Fitting a nanobody to a DUF4440 domain-containing protein

This site on a DUF4440 domain-containing protein from Lactobacillales poses a problem of mixed chemistry. Its strands, loops and helix present greasy side chains among polar and charged ones, so a binder must cover the former without stranding the latter away from water. Every structure here is modelled, and every effect on binding is calculated rather than measured.

Target: MMTIQETSQAIKEAILANDMTAVDYLVADNARFVHMGITFDKASEFEVFNTKKFIYKSIEVAKESVEDYGNTAIIYRKLKLTAVVNGNEVTNPFVVSEVFTRQSGDSWQMVASTYTRIAADFDDYQLL

Starting nanobody: EVQLVESGGGLVQAGGSLRLSCVASGIKANVEFMAWYRQPPGNERDWVATIMFDVIKYADSVKGRFTVSRDNAKNTLYLQMNSLEPEDTATYYCWDYLYDIWGQGTLVTVSS

Computed backbone of the complex, before any changes:
């Protein structure tokens, strides 16, 4: 059985490896993903990765906070994401939230994630 | 360095149409993560539409009248504006999410 943090780490490692089958097992079928104020369903989010329109190159986490509410948990991260978008490598600063729910058998699935671009200076930005 | 230039603004009568262009230039230019905003005279900048890959979202005030499209070969984003109303009068800007840059804007005036 994986902890919340182990589940989140497995998702990130799978995305970095472009292993969307591995991500599929850890993400709820009704999950929602927010980018640029647009809410994606699971199929649309996965299509972006499956077609390689967006390729994760590295995730550099500066700070992390895990908030466990029992059957729900939220992980907040201050991070820099380096990605390739249509052949162009770009690095952007984010606060990312990931919401997890406990499943039967004490496993976790991600039900939501939100990427919020940090407009302020990255080093000065306070996660919490 | 990526730069954005909007064009296609002008004066049009209510009920008319205009097509705006936003050309992205520079070595790393692309138009995958873009938005259109508008600033009515004397007002704050309002969101119009966002395009992220094949997903497009519109403000309620423009749904059914405005259409966003792109031409990746030309690094150009388009805003087709139909059934224009005087309330659509504004300076229209494109915004690049990946690089957090704005164009200079193009003025659209819709007369009664």

Numbering is sequential along each chain, not by an antibody scheme. Mutations are always in the nanobody, the binder, whose variable loops are CDR1 to CDR3. Each mutant is made from and compared with the current lead, initially the starting nanobody.

What does M52L do in CDR2?

Result: The prediction is essentially unchanged, so the lead stays. Leucine rests against target H35, M36 and F40 just as methionine does, suggesting that either hydrophobic side chain can serve here.

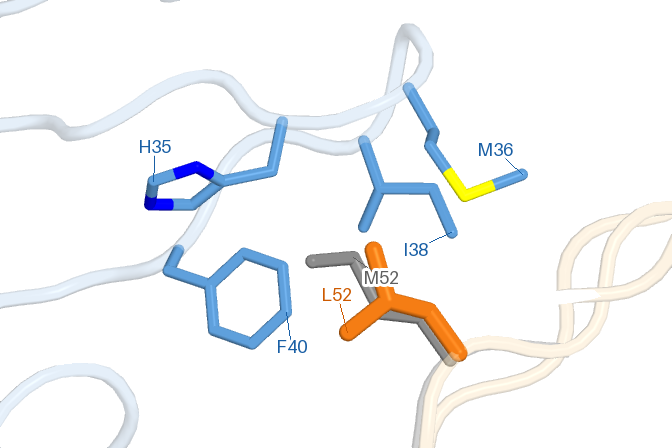
M52L beside target H35, M36, I38 and F40, with the old side chain gray, the new one orange and target residues blue. Throughout, dashed lines are the polar contacts of just the one model drawn; the discussion ignores those that don't recur across predictions.

What happens with T50K in CDR2 and D100T in CDR3?

Result: The modelled interaction holds about level, and the lead is kept. Binder T50 lies against target M36 and I38, whereas lysine only grazes G37 and I38. Threonine at 100 still touches target R117 but cannot form aspartate's salt bridge. These losses are either cheap or offset by something the contacts do not show.

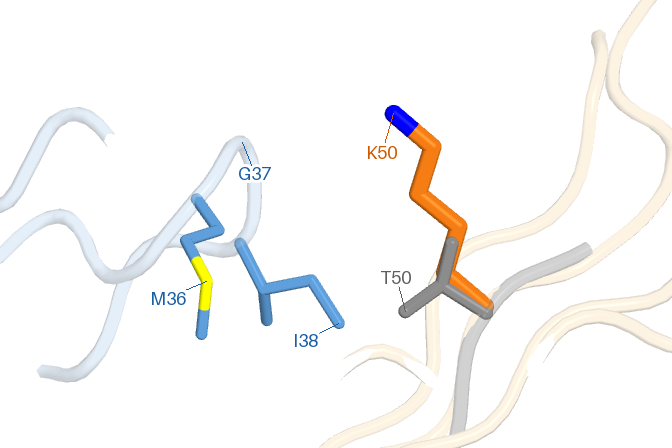
T50K with target M36, G37 and I38.

How do M52L and F53Y in CDR2 fare together with Y97E in CDR3?

Result: This mutant comes out ahead in the prediction and becomes the current lead. Binder L52 adds target I38 to methionine's partners. Binder Y53 keeps target V48 and K53 but leaves F54 and V85. At 97, glutamate keeps tyrosine's contact with target M36 and trades F94 for R117, forming a salt bridge and a backbone hydrogen bond. That charge pairing is a plausible source of the gain, though no mutant isolates it.

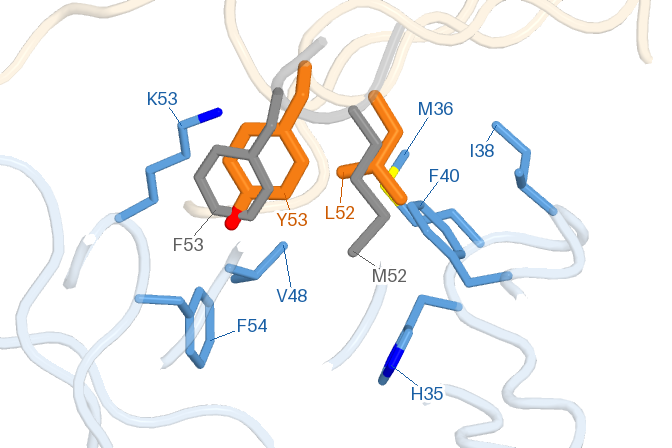
M52L and F53Y among target H35, M36, I38, F40, V48, K53 and F54.

What follows from Y53S in CDR2?

Result: Predicted affinity decreases, and the mutation is dropped. Tyrosine leans on target V48 and K53, while serine offers only a hydrogen bond to K53. Even with a new salt bridge from binder D54 to that lysine, exposed polar contacts apparently cannot replace the surface a ring covers.

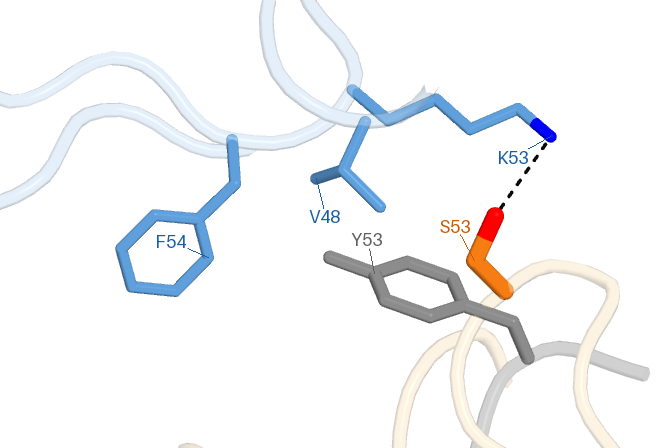
Y53S near target V48, K53 and F54.

What is the effect of F33V in CDR1?

Result: The modelled interaction gets much weaker, so F33 stays. Phenylalanine spans target M36, F54 and V85, but valine reaches only M36. The binder shifts, bringing its L52 to target F54 and its Y53 to target V85. Valine is hydrophobic too, so the ring's size and shape are probably what matter.

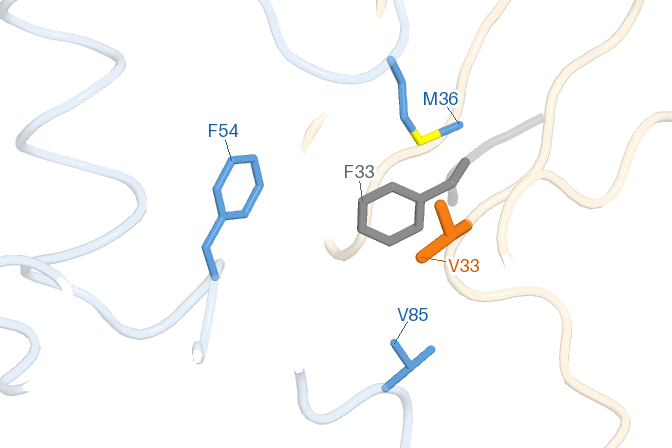
F33V with target M36, F54 and V85.

How does Y99H in CDR3 compare?

Result: It falls far behind in the prediction and is discarded. Tyrosine sits against target V90, which the smaller, more polar histidine hardly reaches. Binder D100 also loses hold of target R117, so Y99 may help position the loop as well as cover the valine.

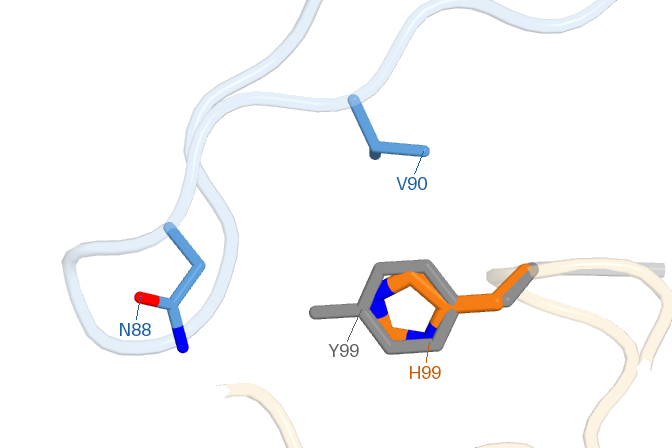
Y99H beside target N88 and V90.

What comes of K28R in CDR1, T50Y in CDR2 and L98F in CDR3?

Result: The predicted effect is strongly negative, and none is kept. In the lead, binder K28 touches target N88 and binder T50 meets target M36 and I38. Binder L98 nestles against target V85 and V90 while its backbone hydrogen-bonds to N92. The mutant cannot be placed reliably, so its contacts are unknown. Every replacement is bulkier, making crowding possible, but no single one can be blamed.

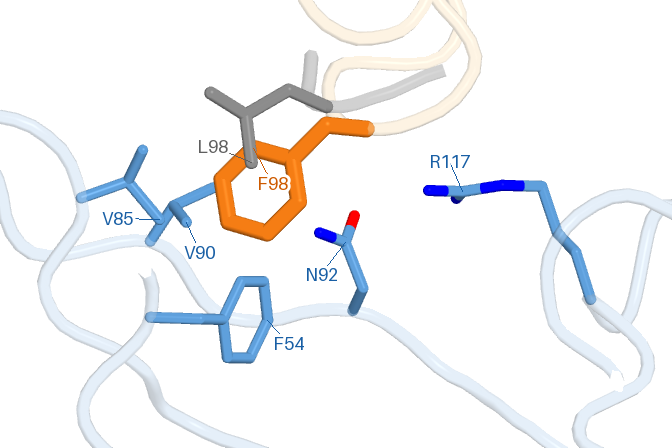
L98F, with the mutant laid onto the earlier design's pose, among target F54, V85, V90, N92 and R117.

What about T50S and L52M in CDR2, with L98I in CDR3?

Result: Predicted affinity drops steeply, leaving the lead in place. No dependable binding arrangement emerges to show what becomes of the lead's contacts around target M36, I38 and V85. Methionine at 52 is tolerated in the starting design, so suspicion falls more on serine's missing methyl group or isoleucine's different branching.

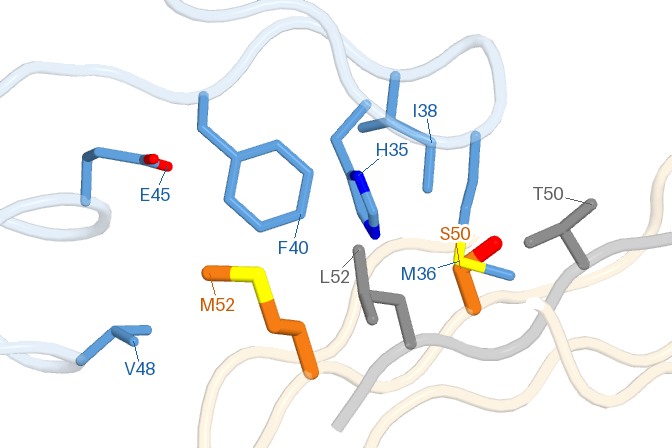
L52M and T50S near target H35, M36, I38, F40, E45 and V48.

What do T50S and K57G do together in CDR2?

Result: The modelled interaction is far weaker, and both are set aside. Serine keeps threonine's contacts with target M36 and I38 and adds a hydrogen bond to the M36 backbone. Glycine loses lysine's hydrogen bond to the target G37 backbone and most of its contact with I38. The missing lysine is the more visible cause, although T50S is never tested alone.

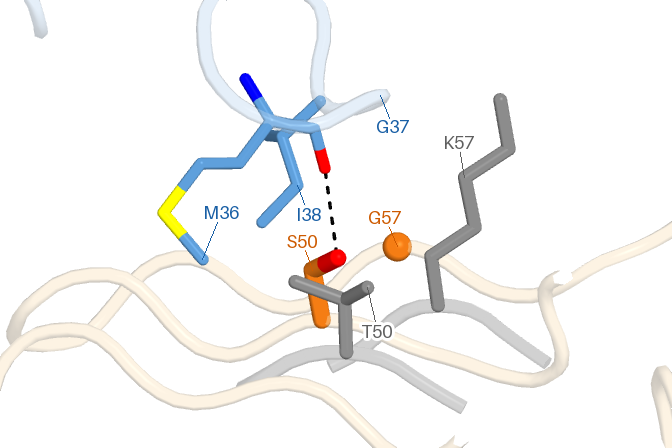
T50S and K57G with target M36, G37 and I38.

What is the outcome of V31T in CDR1 with D100N in CDR3?

Result: Predicted affinity increases, and this mutant takes over as the current lead. Neither valine nor threonine at 31 touches the target consistently. Asparagine at 100 gives up aspartate's salt bridge and only brushes target R117. The contacts do not explain the gain, but they suggest that this bridge is dispensable, at least while binder E97 pairs with the same arginine.

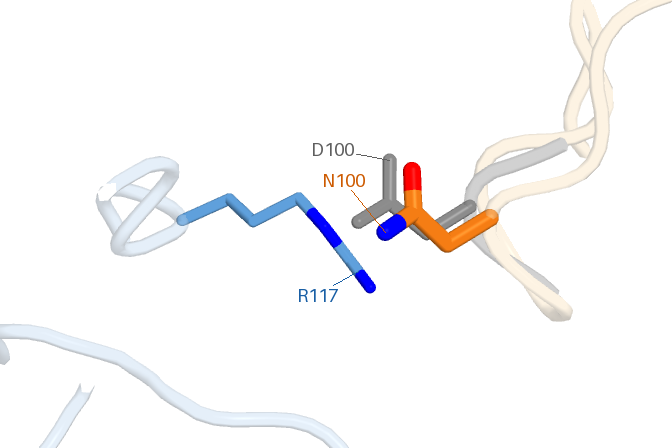
D100N beside target R117.

How do K28R in CDR1, L52R in CDR2 and E97A in CDR3 perform together?

Result: The mutant ends up far behind in the prediction and is not retained. Binder R28 keeps target N88 and adds a hydrogen bond to the E89 backbone. Binder R52 keeps target H35 and F40, hydrogen-bonding to the former, and forms a salt bridge with E45, but leaves M36. Binder A97 retains the backbone hydrogen bond to target R117 while losing the salt bridge and M36. The binder also shifts. The new polar contacts seem not to repay these losses, though the mutations cannot be separated.

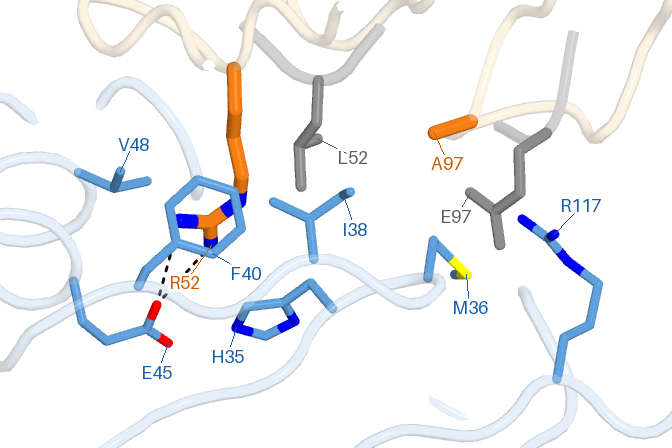
L52R and E97A among target H35, M36, I38, F40, E45, V48 and R117.

What does L98W do in CDR3?

Result: Its predicted effect is sharply negative, so leucine remains. Leucine's fit against target V85 and V90, with its backbone bond to N92, gives way to a complex too uncertain to interpret. Tryptophan may simply be too large. The mutants containing phenylalanine or isoleucine here also lack a reliable placement, hinting that shape matters as well as size.

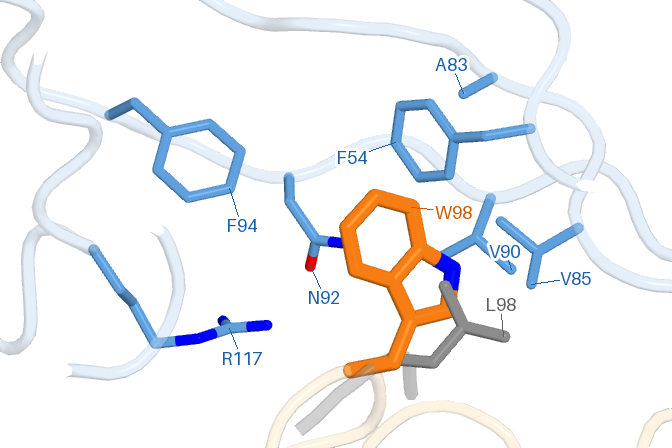
L98W surrounded by target F54, A83, V85, V90, N92, F94 and R117.

What happens with Y99G in CDR3?

Result: The modelled interaction weakens greatly, and Y99 is kept. Glycine has no side chain to cover target V90, and no trustworthy complex emerges. Added loop flexibility may contribute, but histidine's poor showing points to a need for the tyrosine side chain itself.

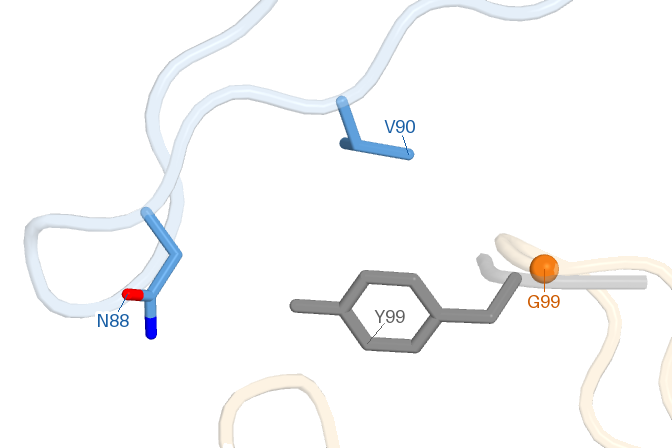
Y99G, with the mutant laid onto the earlier design's pose, near target N88 and V90.

How does V55K in CDR2 fare?

Result: The predicted effect is positive, making this the current lead. Valine touches only target I38, while lysine lies along I38 and F40 and hydrogen-bonds to S44. Binder Y53 also gains target F40. Lysine probably suits this spot because its hydrocarbon stem covers greasy surface while its amino group reaches a polar partner.

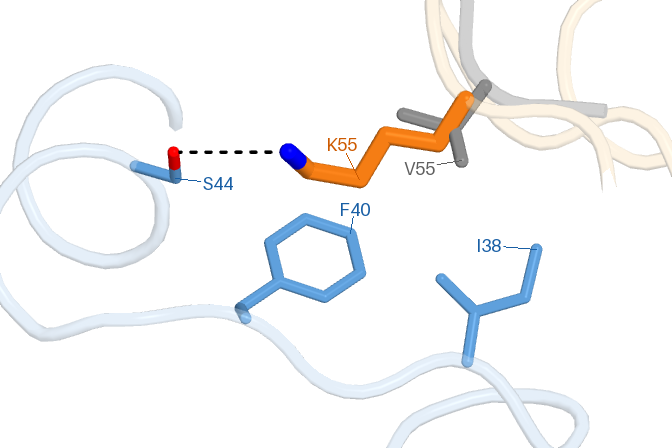
V55K with target I38, F40 and S44.

What follows from F33Y in CDR1, Y53R in CDR2 and N100D in CDR3?

Result: Predicted affinity goes down, so the lead stands. Tyrosine at 33 keeps target F54 but exchanges M36 for V85. Arginine at 53 keeps target F40 and V48, leaves K53 and forms a salt bridge with E45. Binder D100 restores its bridge to target R117, while binder K55 loses its bond to target S44. Added charge pairs again bring no net benefit, though the cost cannot be assigned to one mutation.

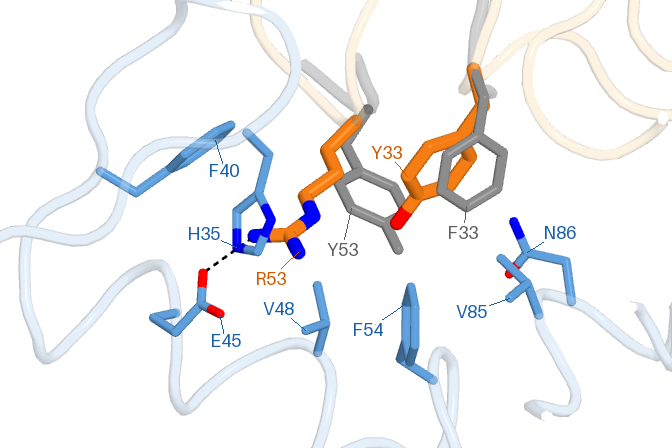
Y53R and F33Y among target H35, F40, E45, V48, F54, V85 and N86.

What is the effect of T50L in CDR2?

Result: The mutant comes out behind in the prediction, and threonine stays. Threonine touches target M36 and I38, leucine only I38. Binder K55 also loses target S44, and binder K57 loses target I38. Since the earlier T50K mutant leaves M36 without a net penalty, disturbance of these neighbors may be the better explanation.

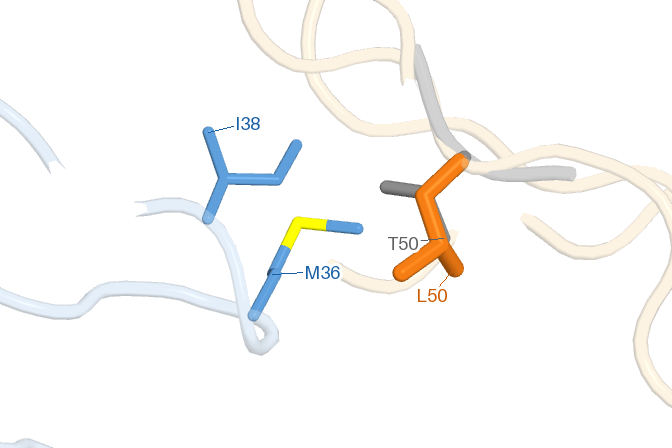
T50L beside target M36 and I38.

The best design overall carries V31T, M52L, F53Y, V55K, Y97E and D100N. It comes out far ahead of the starting nanobody in the prediction, with a confidently modelled interface.

Final nanobody: EVQLVESGGGLVQAGGSLRLSCVASGIKANTEFMAWYRQPPGNERDWVATILYDKIKYADSVKGRFTVSRDNAKNTLYLQMNSLEPEDTATYYCWDELYNIWGQGTLVTVSS

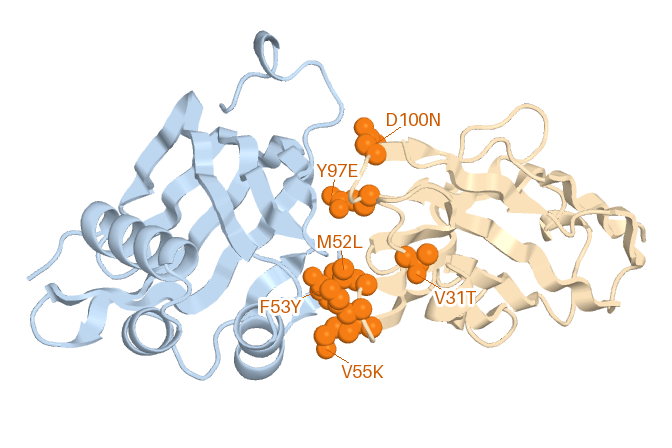
The whole final complex, with the target pale blue, the binder pale orange and side chains that differ from the start as orange spheres.

The predictions favor well-fitted hydrophobic coverage of this target. On the binder, that means phenylalanine at 33 against target M36 and F54, leucine at 98 against target V85 and V90, and tyrosine at 99 over target V90. Position 52 takes leucine or methionine beside target H35, M36 and F40, and position 53 does best with an aromatic ring at target V48 and K53.

The favored polar residues also contribute packing: binder T50 against target M36 and I38, binder K55 along target I38 and F40 to S44, and binder K57 across target I38 to the G37 backbone. Binder E97 pairs with target R117 and neutral N100 sits alongside, although the evidence for these two and for K57 comes from combined mutations.

The predictions argue against shrinking the rings at binder positions 33, 53 and 99, placing tryptophan at 98 or leucine at 50, and giving up packing merely to gain a hydrogen bond or salt bridge.